Designing a minibinder for a Streptomyces RICIN domain-containing protein

The target is a RICIN domain-containing protein from an unclassified Streptomyces, possibly just one domain of it.

Target sequence: MAQLGTAATETRTEAIAARVDDLADWVRQIRLTTASVQNANSNRCLYVGWRTPDNNAPALQADCAPEYADQLWKFEPVAGGGYQIRNTHNSRCLVVSWRTPESGAPVTQIDCDPQYADQVWKL

Starting binder sequence: GPSPSEEFRPFLAAARRLIRALGQPIILTPQVRGRTFPLPLTADPEADDDAAERFLDAIERQRDADRAQ

Predicted starting complex, target first:
Amino acid sequence: MAQLGTAATETRTEAIAARVDDLADWVRQIRLTTASVQNANSNRCLYVGWRTPDNNAPALQADCAPEYADQLWKFEPVAGGGYQIRNTHNSRCLVVSWRTPESGAPVTQIDCDPQYADQVWKL
Amino acid sequence: GPSPSEEFRPFLAAARRLIRALGQPIILTPQVRGRTFPLPLTADPEADDDAAERFLDAIERQRDADRAQ
């Protein structure tokens, strides 16, 4: 059981990695391009509320309109590993708020500073 | 610098961390060379590998179509 599951997982991971390397010119652009972030349950898109100017204001959802810059996000790599997720409209970054620690912790926005670990997204 | 596969895994890891924080599965729709390629992610490794393969299939089809021009 464990050997079969582990071997299959590693083989698939290696196959995906090989395809990423084969498509390198296209796939590399993902980390530097803009993307919408859609909630798969509500079908609404993540955006920055224009009525919530303060740091730590919650990220909101709206009907998807990917032509609007406040629904577009850049995944930008950080030296030392991980990504910041920057809004293309107000240039603020997504952060996990530590005031509500566990399950359902709010995702909010803050001025981008890669020295602030809670806005650097990695495992 | 790091190889493309070394950069893609941390990108997926960042997306999975975001899913856990939001408590919701997401669809990322990056623009690549002026086109969009949806990438639905749930933070379940097997489902996310399925999605990654379909995403790469779509990119490969578009690359091959561009080369045939």

Nothing here is measured in a lab: structures and outcomes alike are computational predictions.

1. Problem: What does Leu28→Ala do in the binder's first strand? Solution: It underperforms the starting design by a wide margin in silico. Leucine packs against target Val37 and Phe75, whereas alanine only grazes Ala35 and Ser36. Contacts along the binder's first helix also rearrange. The short side chain probably leaves a hydrophobic space unfilled, and the starting design remains the parent.

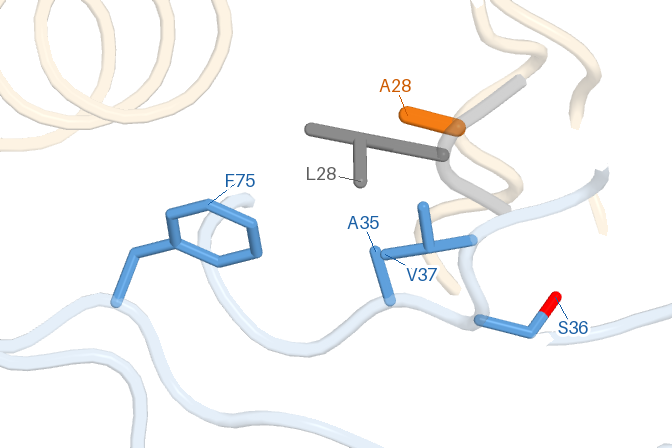
Leu28→Ala, with the old side chain in gray, the new one in orange, and target Ala35, Ser36, Val37 and Phe75 in blue. Dashes in these pictures mark polar contacts in a single prediction; the text counts only contacts that most of the models share.

2. Problem: How does Ala13→Ile fare in the binder's first helix? Solution: It is predicted to be severely damaging. The parent's alanine rests against target Leu123, but with isoleucine the binder cannot be placed with confidence. There may be too little room for a branched side chain, although no reliable structure shows this. Alanine stays.

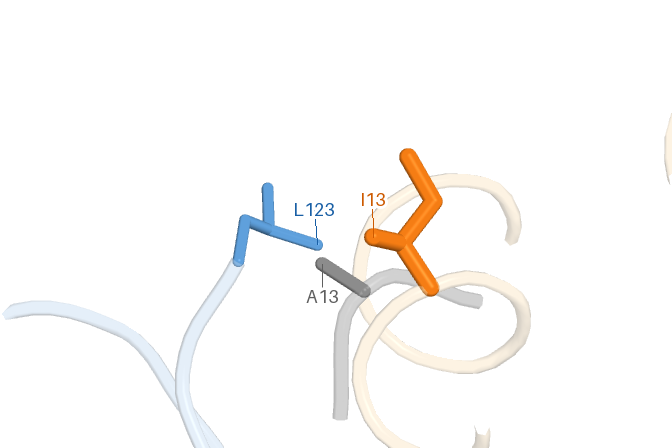
Ala13→Ile, shown with target Leu123.

3. Problem: What comes of Pro30→Tyr in the binder's first strand? Solution: The replacement is computed to be favorable. Proline only skims target Thr33, Thr34 and Ala35, while tyrosine packs against all three and reaches Ile30. The broad ring seems to cover enough extra surface to outweigh the hydrogen bonds that binder Gln31 loses with Thr33 and Thr34. This design becomes the parent.

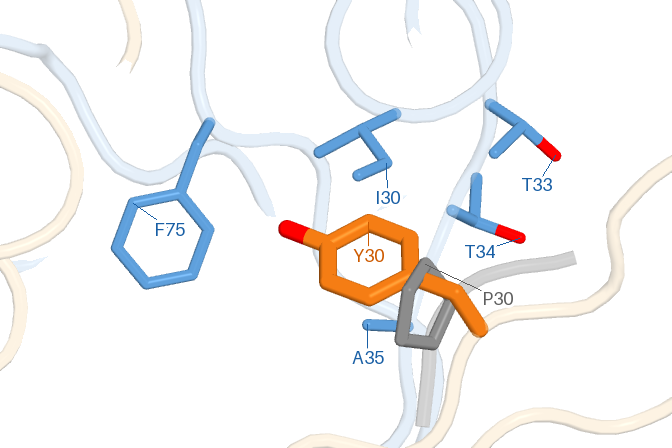
Pro30→Tyr beside target Ile30, Thr33, Thr34, Ala35 and Phe75.

4. Problem: What follows from the charge reversal Glu60→Arg in the binder's second helix? Solution: It is predicted to be tolerated, with no real change. Glutamate forms a salt bridge with target Arg19 and packs on Leu23, but lies near the similarly charged Asp22. Arginine gives up these contacts and sits near the positive Arg19 instead. Each residue has one unwelcome neighbor, which may partly explain the tie. The parent keeps Glu60.

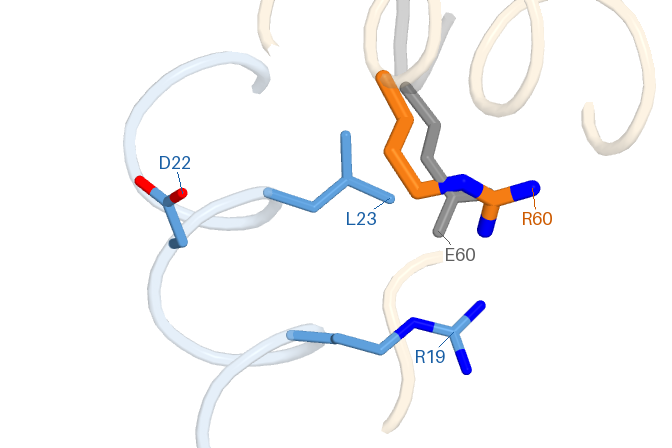
Glu60→Arg with target Arg19, Asp22 and Leu23.

5. Problem: How does Glu7→Leu affect the binder's first helix? Solution: The design performs about as well as the parent in silico. The salt bridge to target Arg31 disappears, but leucine still packs against that residue, adds Pro77 and keeps the backbone hydrogen bond to Tyr83. Nonpolar contact can apparently stand in for the charge pair. The replacement is not carried forward.

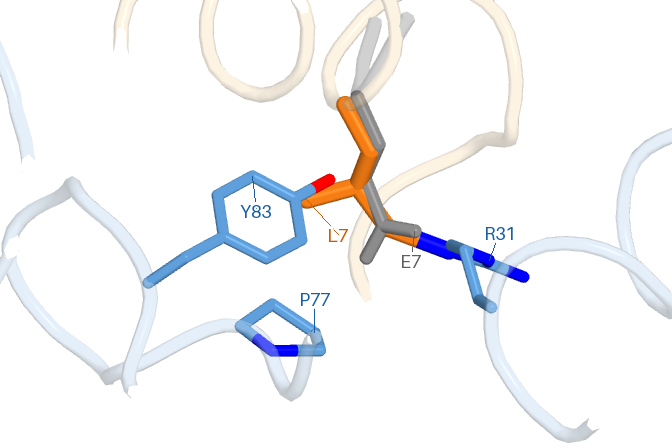
Glu7→Leu near target Arg31, Pro77 and Tyr83.

6. Problem: What is the effect of Ala14→Val in the binder's first helix? Solution: It is expected to hurt badly. Alanine packs against target Tyr83 and Trp121, and valine touches Phe75 and Ile85 as well. However, binder Glu7 loses target Arg31, and binder Arg17 loses its packing on Lys122. The added bulk may push the helix out of its seat, so touching more residues need not mean fitting better. Ala14 is retained.

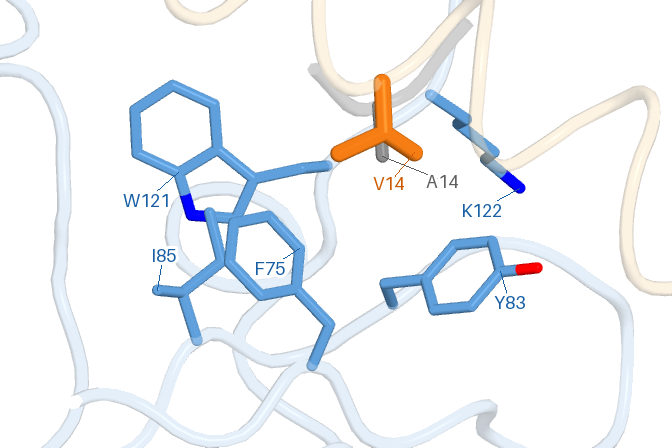
Ala14→Val among target Phe75, Tyr83, Ile85, Trp121 and Lys122.

7. Problem: Returning to the binder's first strand, how does Leu28→Phe do? Solution: It is computed to be strongly unfavorable. Leucine lies against target Val37 and Phe75, while the phenylalanine design yields no trustworthy arrangement of the two chains. Together with step 1, this suggests a space of rather exact size and shape, which alanine underfills and a rigid ring cannot fit. Leucine remains.

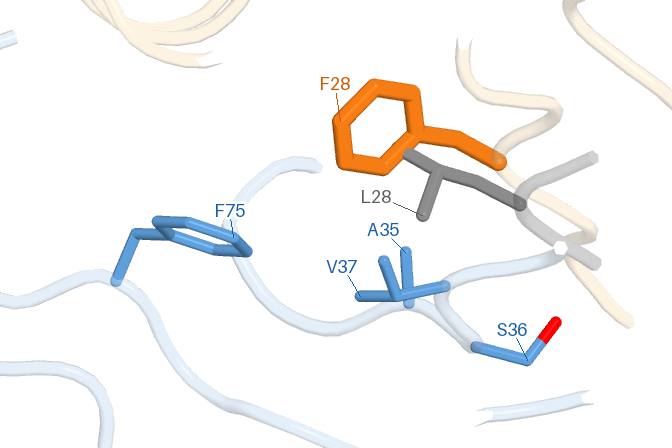
Leu28→Phe, shown with target Ala35, Ser36, Val37 and Phe75.

8. Problem: What happens with Phe11→Ile in the binder's first helix? Solution: The design falls far below the parent in silico. Both side chains pack against target Phe75 and Tyr83, so the immediate partners do not explain the drop. Elsewhere, binder Glu7 loses target Arg31 and binder Phe55 loses Ile30. A flat aromatic ring may support the surrounding interface in a way that branched isoleucine cannot. The parent is unchanged.

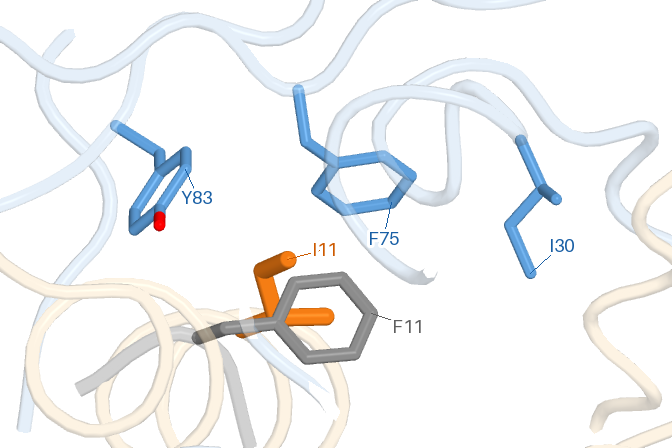
Phe11→Ile beside target Ile30, Phe75 and Tyr83.

9. Problem: What does Ala14→Gly do in that same binder helix? Solution: It is predicted to be highly damaging. Alanine's methyl group packs on target Tyr83 and Trp121, whereas glycine merely brushes Trp121 and Lys122. Glycine also tends to destabilize helices. Since valine underperforms too, a single methyl group appears to be the size this aromatic surface accepts, and alanine stays.

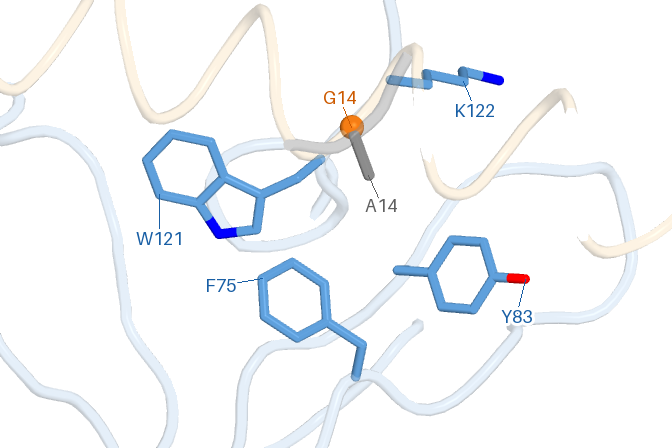
Ala14→Gly with target Phe75, Tyr83, Trp121 and Lys122.

10. Problem: One turn along the binder helix, how does Arg17→Gly fare? Solution: It is predicted to be tolerated, about level with the parent. Arginine packs against target Trp121 and Lys122, and glycine keeps only a faint contact with Trp121. Binder Leu18 meanwhile gains target Leu94. The long side chain seems to contribute little that is essential, but with no gain the parent keeps it.

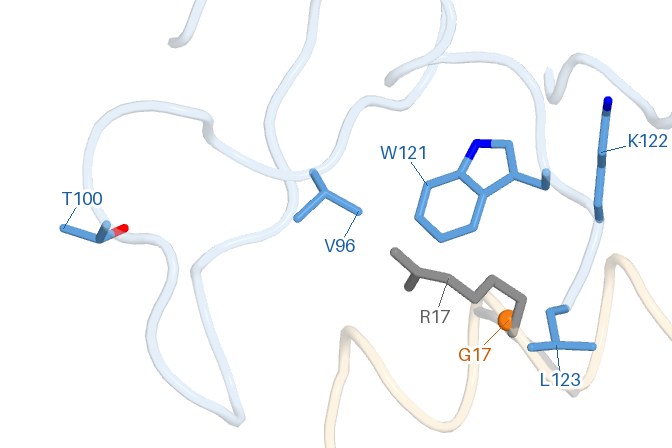
Arg17→Gly near target Val96, Thr100, Trp121, Lys122 and Leu123.

11. Problem: And what of Arg17→Lys at the same binder position? Solution: Its effect is computed to be neutral. Where arginine packs on target Trp121 and Lys122, lysine packs on Trp121 and Leu123 and hydrogen bonds to the backbone of Lys122. With glycine also tolerated, neither charge nor length appears decisive here. Arg17 remains.

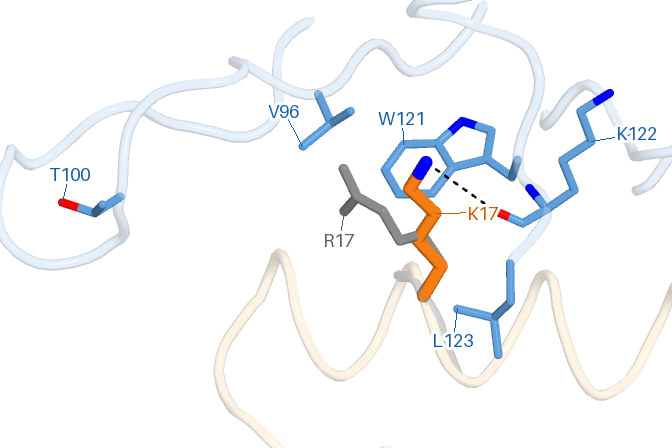
Arg17→Lys near target Val96, Thr100, Trp121, Lys122 and Leu123.

12. Problem: What comes of Arg63→Val in the binder's second helix? Solution: It is expected to hurt greatly. Arginine makes a salt bridge with target Asp22, hydrogen bonds to that residue's backbone, and packs on Leu23 and Trp26. With valine, no dependable complex is predicted. A short nonpolar side chain presumably cannot supply that combination of reach and charge, though the step does not separate the two. The parent keeps arginine.

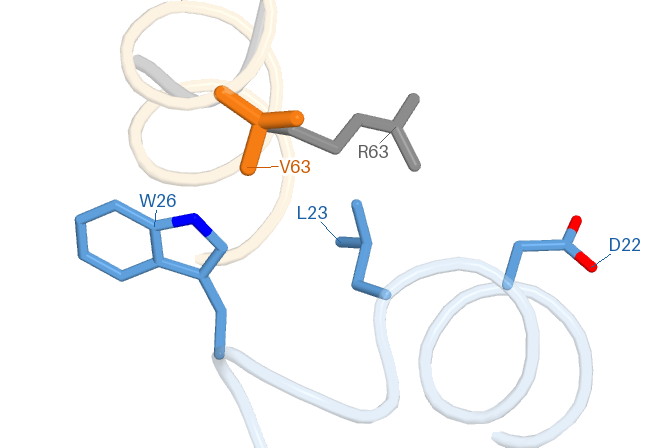
Arg63→Val with target Asp22, Leu23 and Trp26.

13. Problem: How does Ile27→His affect the binder's first strand? Solution: The design underperforms drastically in silico. Isoleucine pairs backbone to backbone with target Gln38 and packs against Gln38 and Ala40. The histidine design has no reliably modelled position on the target. Isoleucine's branched shape favors strands, so a polar ring may weaken both the pairing and the packing. Ile27 is retained.

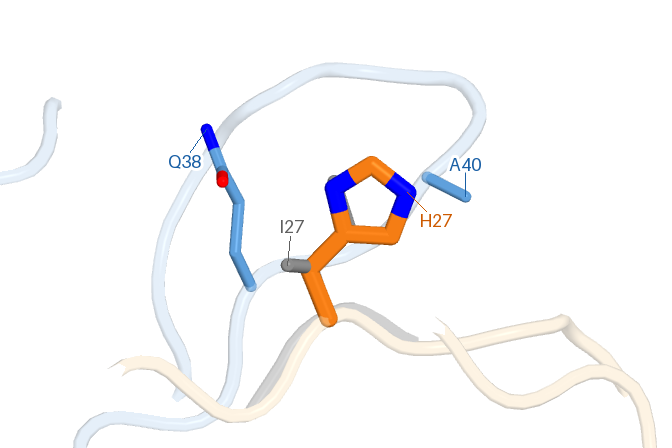
Ile27→His beside target Gln38 and Ala40.

14. Problem: What is the effect of Phe55→Ala in the binder's second helix? Solution: It is computed to be very unfavorable. Phenylalanine packs on target Ile30, and with alanine the predicted docking becomes uncertain. That contact alone hardly explains so large a loss. The ring may also help hold the binder's own fold together, and it stays in the parent.

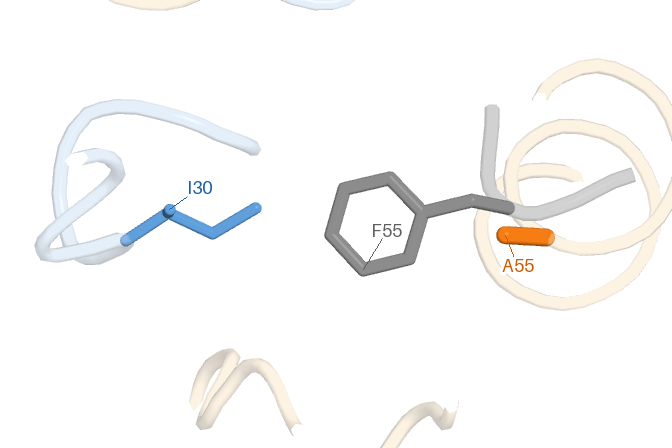
Phe55→Ala, shown with target Ile30.

15. Problem: What happens with Ala21→Tyr at the end of the binder's first helix? Solution: It is expected to hurt, though less than the most damaging replacements. Alanine packs on target Trp121 and shares a backbone hydrogen bond with Ala105. Tyrosine loses that bond, while adding packing on Val96, Glu102, Ser103 and Ala105 and a hydrogen bond to the backbone of Pro101. Fitting the ring against this loop may cost more than the new contacts return. Alanine is kept.

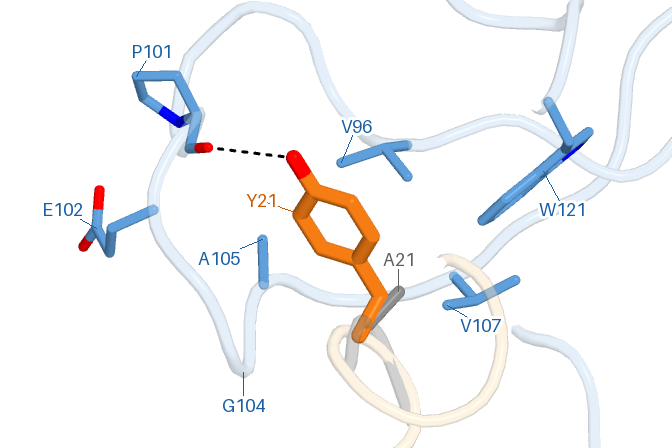
Ala21→Tyr among target Val96, Pro101, Glu102, Gly104, Ala105, Val107 and Trp121.

16. Problem: How does Thr29→Tyr do in the binder's first strand? Solution: It is predicted to be tolerated, without a clear gain. Both residues make the backbone hydrogen bond with target Ser36, and tyrosine also packs against and hydrogen bonds to Gln38. The backbone pairing is probably what matters most at this position. The parent keeps threonine.

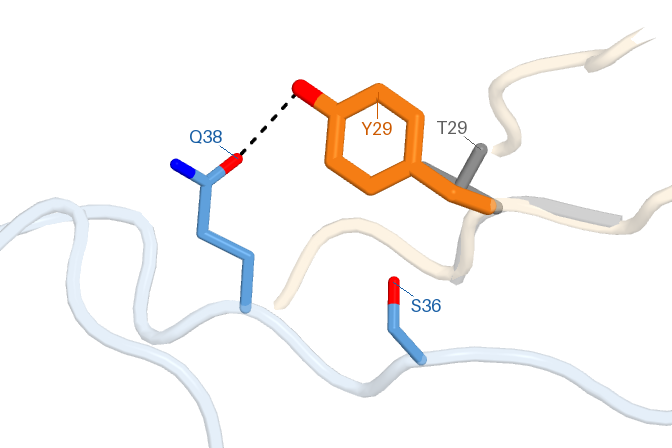
Thr29→Tyr beside target Ser36 and Gln38.

17. Problem: What follows from Gln24→His in the loop after the binder's first helix? Solution: The design outperforms the parent in silico. Glutamine packs on target Asn39 and hydrogen bonds to Asn41, while histidine directs both its packing and its hydrogen bond to Asn39. The less flexible side chain may suit this polar spot better. Farther away, binder Pro4 regains contact with target Arg28. This design is the new parent.

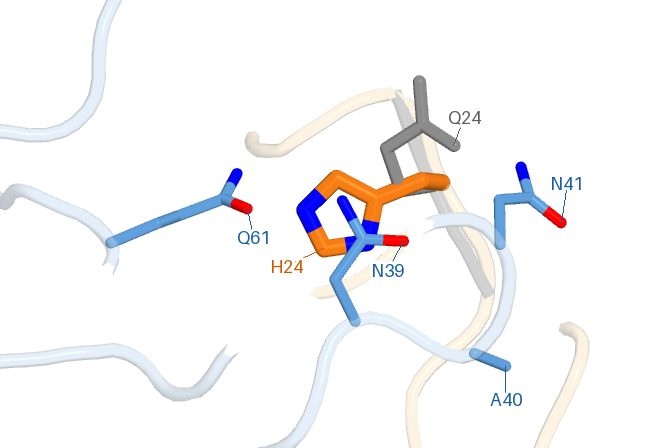
Gln24→His with target Asn39, Ala40, Asn41 and Gln61.

18. Problem: What does Pro10→Arg do in the binder's first helix? Solution: It is predicted to be advantageous. Proline scarcely reaches target Tyr83, whereas arginine packs against Gly81. Binder Phe8 also shifts from target Ile16 to Val27, and binder Arg9 loses a hydrogen bond to Thr13. No salt bridge forms at position 10, so the benefit may come from longer reach or from removing a proline that strains the helix. The replacement is carried forward.

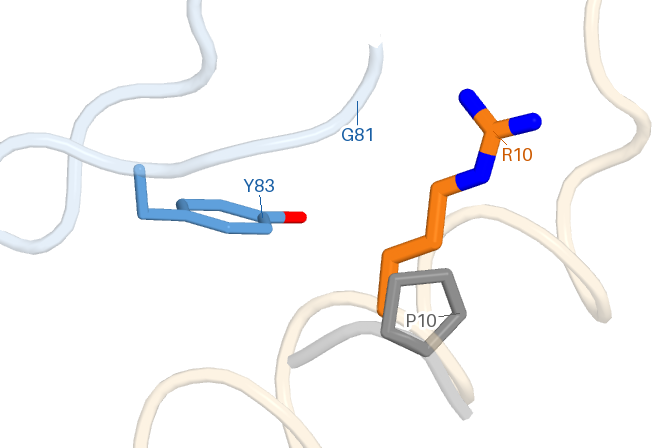
Pro10→Arg near target Gly81 and Tyr83.

The best design overall carries Pro10→Arg/Gln24→His/Pro30→Tyr. It far outperforms the starting design in silico, and its interface is predicted with confidence.

Final binder sequence: GPSPSEEFRRFLAAARRLIRALGHPIILTYQVRGRTFPLPLTADPEADDDAAERFLDAIERQRDADRAQ

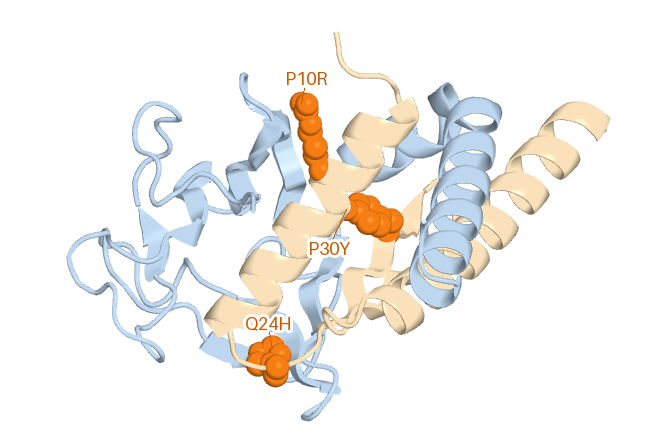
The whole final complex, with the target in pale blue, the binder in pale orange, and the side chains that differ from the start as orange spheres.

For this target, the predictions favor a binder that pairs a strand with target Ser36 to Ala40 and fits its helices closely against nonpolar surfaces. The binder strand does best with branched Ile27, with Leu28 against target Val37 and Phe75, and with the broad ring of Tyr30 over target Ile30 and Thr33 to Ala35. In the preceding loop, His24 is favored as a hydrogen-bonding partner for target Asn39.

In the binder's first helix, the predictions favor aromatic Phe11 against target Phe75 and Tyr83, small alanines at 13, 14 and 21 facing target Leu123, Tyr83 and Trp121, and arginine over proline at 10. In the second helix, they favor the large hydrophobic Phe55 against target Ile30, and the long, positive Arg63 beside target Asp22 and Trp26. Binder positions 7, 17, 29 and 60 tolerate the replacements tried, even where a salt bridge is lost.

The predictions argue against adding bulk at binder positions 13, 14 and 21, removing the methyl group at 14, shrinking or enlarging Leu28, placing a polar ring at 27, or trimming Phe11, Phe55 or Arg63. The gains come from replacing two prolines that hardly meet the target and refitting one polar contact, with the snugly packed positions left as they are.